The starting design is a 68-residue helical minibinder that lies against helices and loops of barstar, the barnase inhibitor, here from an unclassified Microbulbifer.

Target: MGLEPSLHGASLRLQMRTLVHNKSMSKFIVDCTNIKSEEEFWDKYLSSVDTVEGDLFGRNLDALWDALHAGGPGAPIEGTKLISVRNSDSLKSFREGLFYDHLKQISYDLRSDPGSLLSFRVL

Starting design: MYRYFRKMKGVRRYYKAAERGDFSPETIRRLEEMAEILRELLAEGPDDNRGQIEWHLKKIEKILAEAA

Backbone model:
């Protein structure tokens, strides 16, 4: 069949091959190699992580924090235990380092949240 | 960067309580408070985070309707 995706466009079909490869491991990897802009980072995040309502995701650091700690657009699917942002040195040029620093802060804040089972690592 | 989302801190706990059918007075009161904050933010006009805000508000309103 496959004539119509669901309202969310994600029926039983997986959206990206990378998401398929990572699904069985409760883990997603966001590989930042060769990322040249914040927009490319958000594209990579959404293609690497199987997210809830990704098309409504705000594509900014506040929205990322919201998604990871409270759920909603941009949050990983239920059952996810780890998101690893790798090769993150590529991100240090954005906003004179502030983008990278804020990602590290999100990682720390999530670890400090007593109700969270999700880890977000910046490597 | 935390101004709006700081007020939503811990909301996942209340969502999980609602999933279990646990509608204690504290859970309901907190969700109503959070919904009011979200409505105020939407009234302030266009925002990159409009999708985040509307999702949470819709979720909270559904929970509160179930609790009634």
């Amino acid at each position: 069949m496959g004539l119509e995706p669901s309202l969310h466009g994600a029926s039983l079909r997986l959206q990206m091959r990378t998401l398929v490869h990572n699904k069985s491991m409760s883990k997603f990897i966001v590989d930042c190699t060769n990322i040249k802009s914040e927009e490319e980072f958000w594209d990579k995040y959404l293609s690497s992580v199987d997210t809830v309502e990704g098309d409504l995701f705000g594509r900014n650091l506040d929205a990322l924090w919201d998604a990871l700690h409270a759920g909603g657009p941009g949050a990983p699917i239920e059952g996810t235990k780890l998101i690893s942002v790798r090769n993150s040195d590529s991100l240090k040029s954005f906003r004179e380092g502030l983008f990278y620093d804020h990602l590290k802060q999100i990682s720390y804040d999530l670890r400090s949240d007593p109700g969270s089972l999700l880890s977000f690592r910046v490597l | 960067m935390y101004r709006y989302f700081r007020k939503m801190k811990g909301v996942r706990r209340y969502y999980k309580a609602a999933e279990r059918g646990d509608f204690s007075p504290e859970t309901i009161r907190r969700l109503e408070e959070m919904a009011e904050i979200l409505r105020e933010l939407l009234a302030e006009g266009p925002d990159d985070n409009r999708g985040q805000i509307e999702w949470h508000l819709k979720k909270i309103e559904k929970i509160l309707a179930e609790a009634a």

All structures and effects on binding described here are computed, and none is measured. At the binder's N-terminal end, M1 touches target D62 and H102, Y2 rests on target W65 and hydrogen-bonds to D109, and F5 lies over target D62 and D66. Binder V11 meets target A70, and the loop residue N49 hydrogen-bonds to target N60. From the fourth helix, Q52 and H56 hydrogen-bond to target D66 and nearby backbone, while W55 covers the target's G71, G72 and P73. Each new design is compared with the incumbent, the best so far.

What happens when the binder takes F5Y and H56F? Predicted affinity is far lower. No reliable pose emerges, so the new contacts are unknown. Phenylalanine cannot make the hydrogen bonds that H56 offers to target D66 and the G71 backbone, a plausible cost, though the added hydroxyl at position 5 may also matter.

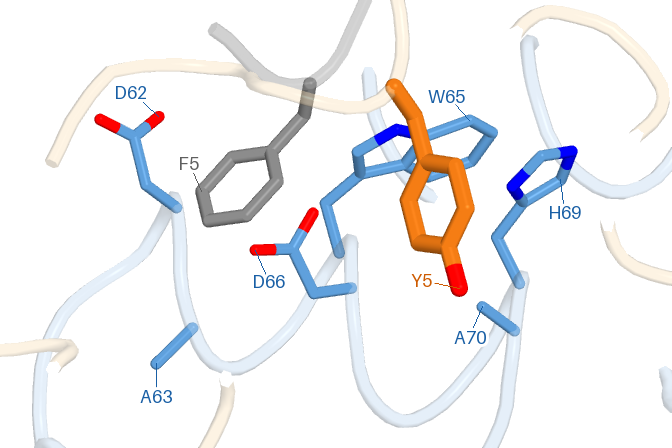
F5Y beside target D62, A63, W65, D66, H69 and A70, with the old side chain gray, the new one orange and the target's residues blue. Dashes in these pictures mark polar contacts in a single prediction; the text follows the consensus of the predictions, so the two can differ.

How does F5Q fare together with V11D? Predicted binding is essentially unchanged. Q5 hydrogen-bonds to the backbone of target D62 and touches W65, while D11 gives up the valine's contact with target A70. Binder R12 gains a bond to the target's H69 backbone, and Y2 leaves W65. Gains and losses may cancel, and position 5 evidently need not be aromatic.

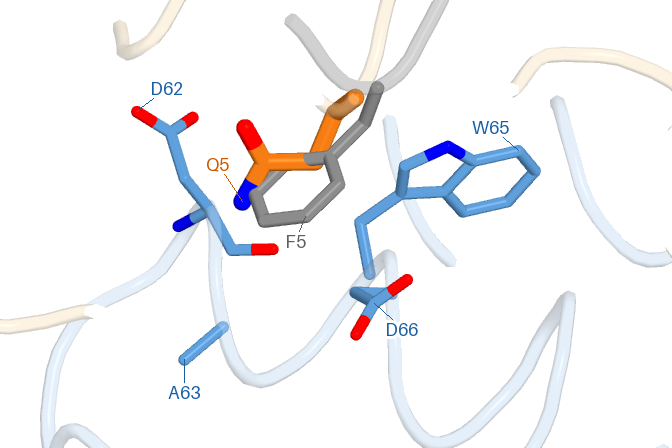
F5Q with target D62, A63, W65 and D66.

What do Y4T and R12Q do? The design scores above the incumbent and replaces it. Y4 has no lasting contact in the first helix, whereas the smaller T4 sits against target D62 and hydrogen-bonds to it. In the second helix, Q12 bonds to the backbone of target A70, which arginine only grazes. Binder Y2 and the R3 backbone also engage D62, suggesting a better-seated N-terminus, although neither edit can claim the gain alone.

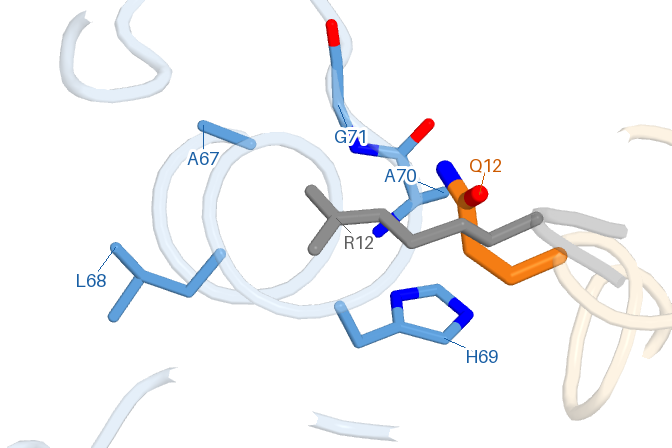
R12Q with target A67, L68, H69, A70 and G71.

With those edits carried forward, what comes of F5L, Y15H and Q52E? They are predicted to destabilize the complex severely, and the model finds no dependable pose. Q52 donates hydrogen bonds to the target's G58 and P73 backbone and to D66. Glutamate cannot donate them and brings negative charge near D66, making it a likelier culprit than the edit at peripheral Y15. The part played by L5 is unresolved.

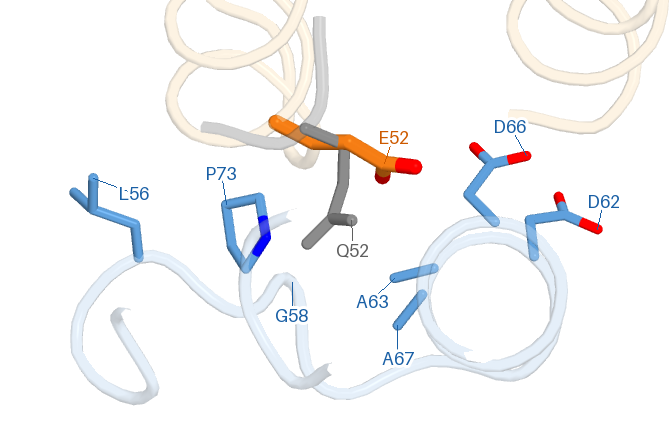
Q52E with target L56, G58, D62, A63, D66, A67 and P73.

What about T4Q with M8Y, both in the first helix? Predicted binding is reduced. Q4 still touches target D62 but lacks the threonine's hydrogen bond. Y8 bonds to target D66, replacing the M8 backbone's bond to H69, and binder H56 gains a bond to the target's G71 backbone. The new bonds apparently do not repay those given up.

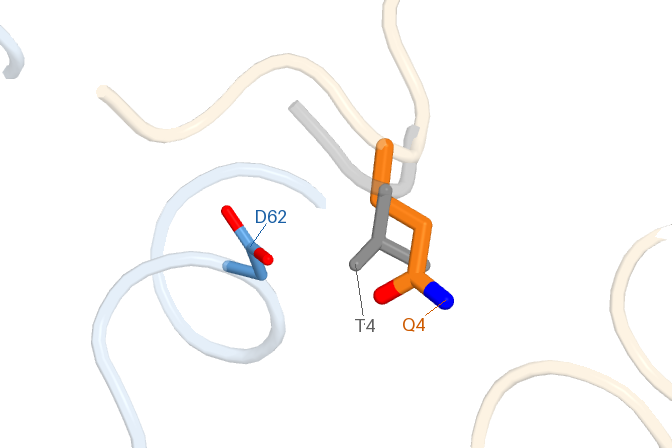
T4Q with target D62.

How does the binder respond to M1Q, D48E and G51P? It scores far below the incumbent, with no trustworthy pose. The original residues all lie at the fringe of the interface, so lost contacts explain little. Proline at 51 may distort the fourth helix right beside Q52.

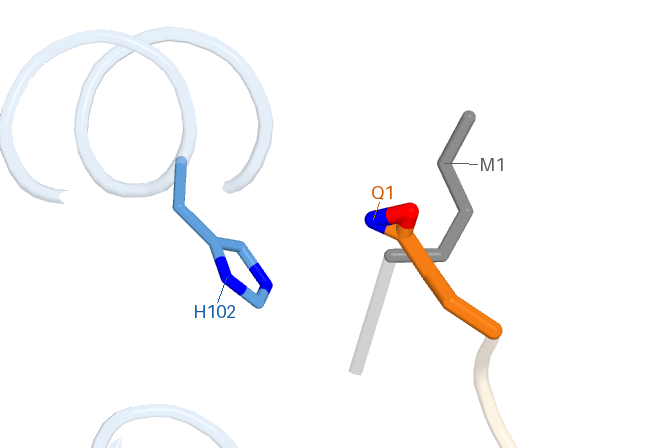
M1Q with target H102.

What follows from Y2F, D48Q and N49I? The design is predicted to bind much worse. Without the hydroxyl, F2 loses the bond to target D109 and shifts toward L61 and H102. I49 cannot make the asparagine's bond to target N60, although the Q48 backbone supplies one. Binder R3 gains a salt bridge to target D109, and Q52 leaves F57. A β-branched isoleucine may suit this loop poorly, but the edits cannot be separated here.

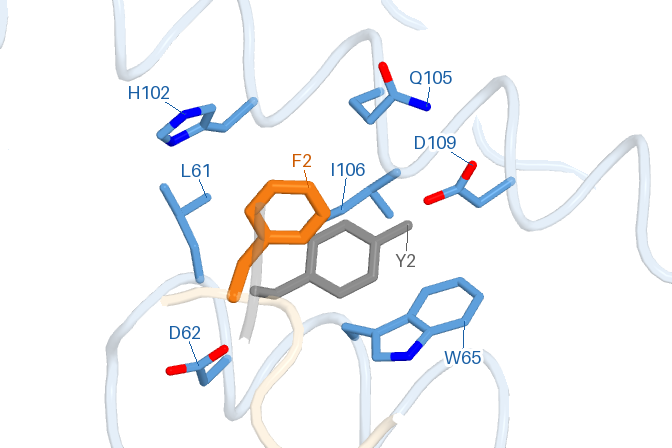
Y2F with target L61, D62, W65, H102, Q105, I106 and D109.

What is the effect of F5S and Q52R? Predicted affinity falls steeply, and no pose is well supported. Serine removes most of the side chain covering target D62 and D66. Arginine might seem a match for these acids, but it may be too long for the niche that Q52 fills beside target A63 and P73.

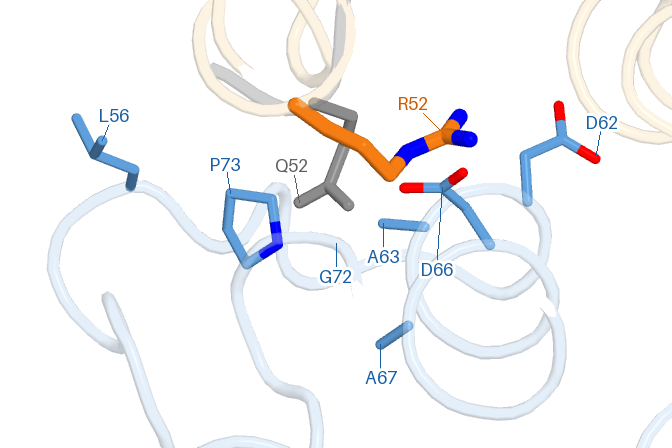
Q52R, with the variant laid onto the earlier design's pose, near target L56, D62, A63, D66, A67, G72 and P73.

How do F5W and Y15F compare with the incumbent? They score far below it. W5 hydrogen-bonds to target D66 but moves from D62 toward H69 and A70, while position 15 still only brushes A70. Binder R6 moves onto target D62 and W65, and Y2 loses its hold on D62, I106 and D109. The bulky indole probably displaces the N-terminal segment.

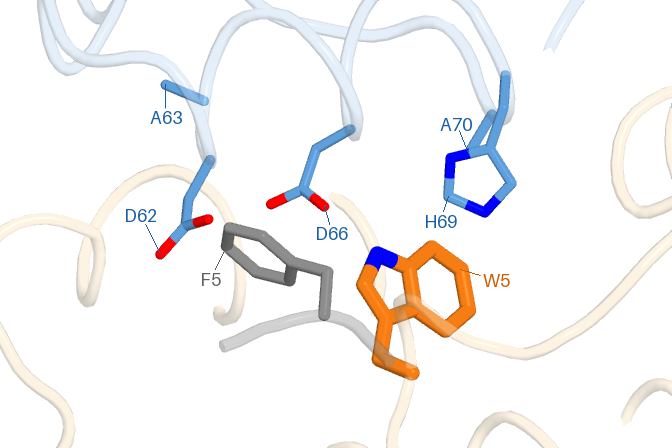
F5W with target D62, A63, D66, H69 and A70.

What results from M1Q, T27V and N49L? Predicted binding is about the same. Q1 settles on target H102, and position 27, in the third helix, stays out of contact. L49 trades the bond to target N60 for packing against D62 and A63, which suggests that nonpolar contact can substitute there. Binder Y2 also shifts toward target L61 and H102.

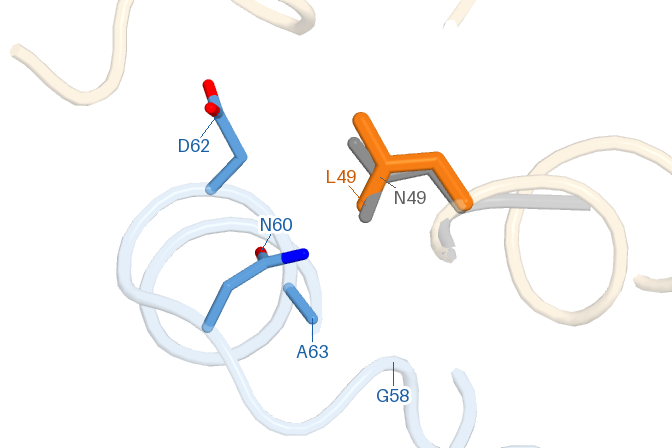
N49L with target G58, N60, D62 and A63.

Where do T4K, Q12Y and W55N leave the design? Predicted binding is sharply reduced, and its placement is uncertain. The edits remove the side chains that bond to target D62 and A70, along with the indole over G71, G72 and P73. Glycines expose flat backbone that suits a broad ring, and asparagine would cover much less of it. Any of these losses could contribute.

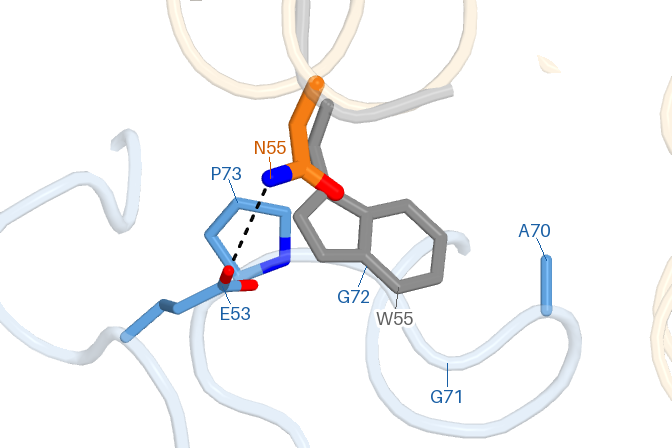
W55N with target E53, A70, G71, G72 and P73.

What happens with T4V and G51I? The pair is predicted to destabilize the complex greatly. Valine has the shape of threonine without its hydroxyl, and V4 loses steady contact with target D62. The binder's R3 backbone lets go of D62 too, and Y2 loses its bond to target D109. I51 reaches target L56, but Q52 leaves F57, so crowding at the fourth helix may add to the damage.

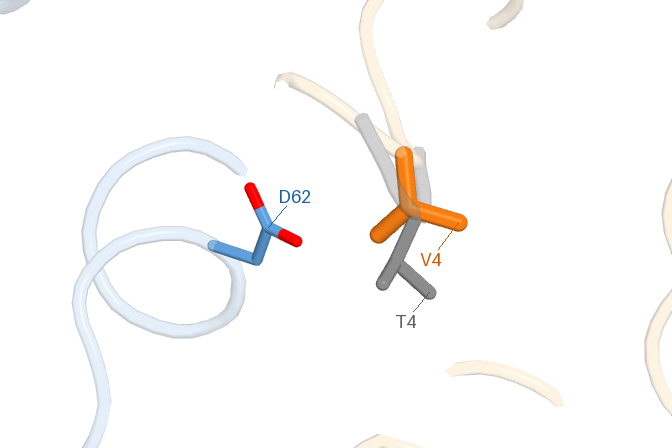
T4V with target D62.

What do R3Q, F5M and Q12R bring? Predicted affinity is higher, and this design becomes the incumbent. M5 keeps the packing on target D62 and D66 and adds a backbone hydrogen bond to D62. Binder T4 now bonds to D62 through its backbone instead of its side chain, N49 bonds to it as well, and the G10 backbone reaches target H69. Q3 and the restored R12 make only faint contact. Flexible methionine may let the first helix present its backbone amides to the aspartate, though no design isolates that edit.

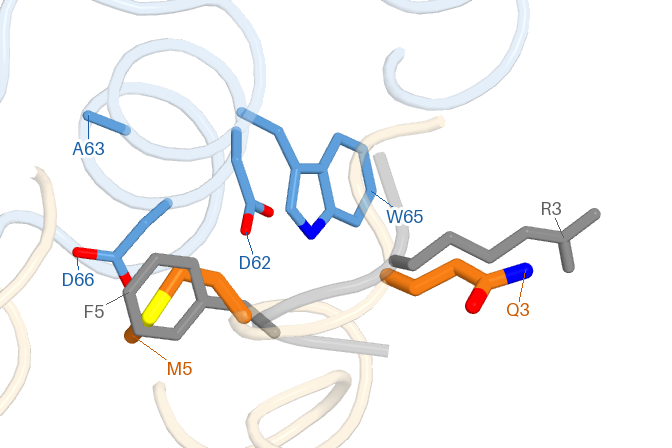
F5M and R3Q with target D62, A63, W65 and D66.

On this background, what do Y2M, T4K and G10Q do? The design is predicted to bind worse. M2 gives up the tyrosine's contacts with target W65, Q105, I106 and D109. Positions 4 and 5 lose their backbone bonds to target D62, and positions 8 and 10 lose theirs to H69. Binder R12 gains a bond to H69 and a salt bridge to target D113, which apparently cannot offset the loosened N-terminal region.

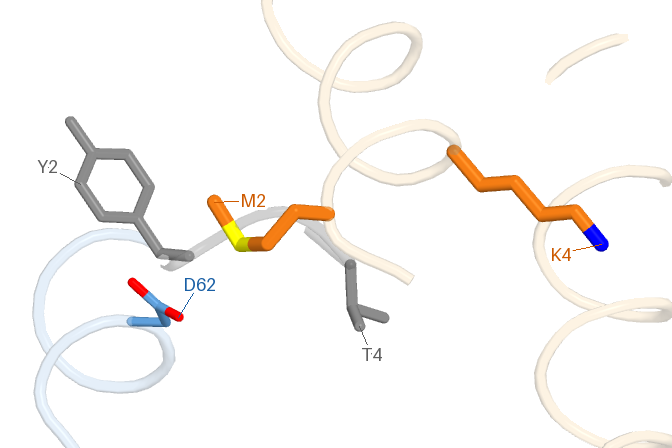
Y2M and T4K near target D62, with the old binder laid onto the new pose.

How does Y2F fare alongside N49L? The design scores about level with the incumbent. F2 loses the bond to target D109 but lies against L61, H102, Q105 and I106. L49 again packs on target D62 and A63, while the binder's D48 backbone takes over bonding to N60. This suggests that Y2F alone does not explain the earlier large drop with D48Q and N49I.

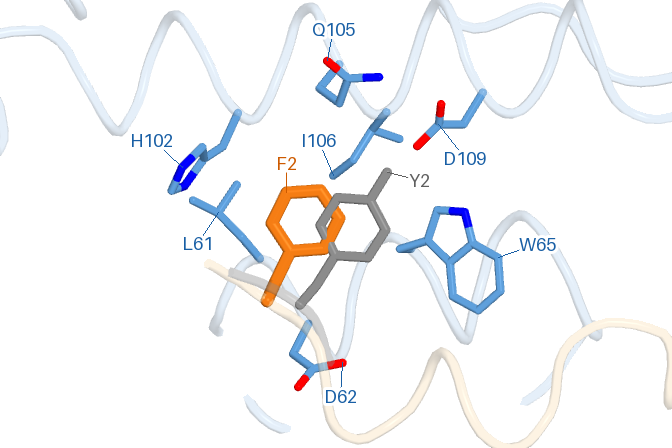
Y2F and the target's L61, D62, W65, H102, Q105, I106 and D109.

And what of Y2F with M34F and D48S? Predicted binding is improved, giving a new incumbent. S48 hydrogen-bonds to target N60, which the aspartate scarcely touches, and removes a negative charge near an acidic surface. F2 rests on target H102, binder K9 meets target W65, and R12 forms a salt bridge with target D113. F34, in the third helix, makes no steady target contact, so any effect is presumably indirect. S48 is a plausible contributor, but the credit belongs to the set.

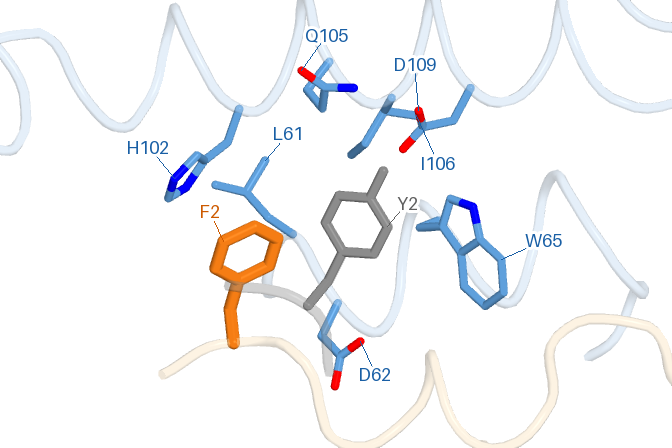
Y2F among target L61, D62, W65, H102, Q105, I106 and D109.

This last design is the best overall, with a confidently modelled interface and far higher predicted affinity than the start. It carries Y2F, R3Q, Y4T, F5M, M34F and D48S, with position 12 back to arginine.

Final design: MFQTMRKMKGVRRYYKAAERGDFSPETIRRLEEFAEILRELLAEGPDSNRGQIEWHLKKIEKILAEAA

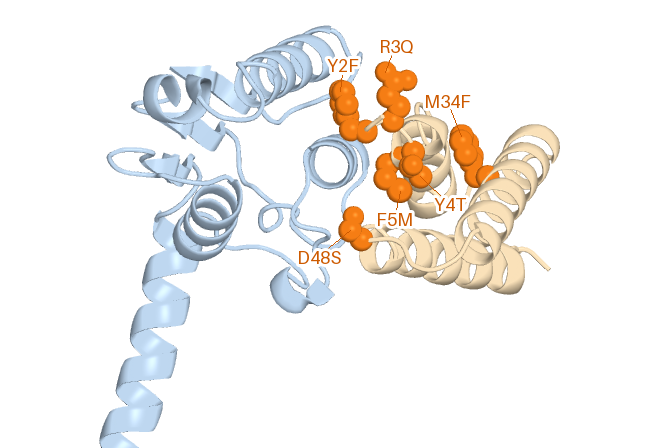
The whole final complex, with the target pale blue, the binder pale orange and the side chains that differ from the start as orange spheres.

The predictions favor a binder that surrounds target D62 and D66 with hydrogen-bond donors and close packing. That means threonine at 4 and a flexible methionine at 5, with their backbone facing D62, and Q52 and H56 beside D66. They also favor a broad ring at 55 over the target's G71 to P73 loop, an aromatic residue at 2, and small polar residues at 48 and 49 for target N60, although leucine is tolerated at 49. At the rim, binder R6 and R12 pair with target D109 and D113, and the G10 backbone bonds to H69.

The predictions disfavor designs with charge at 52, tryptophan at 5, proline or isoleucine in place of G51, lysine, valine or glutamine in place of T4, or the loss of W55 or H56. Every edit comes in combination with others, so these preferences are inferences about individual positions.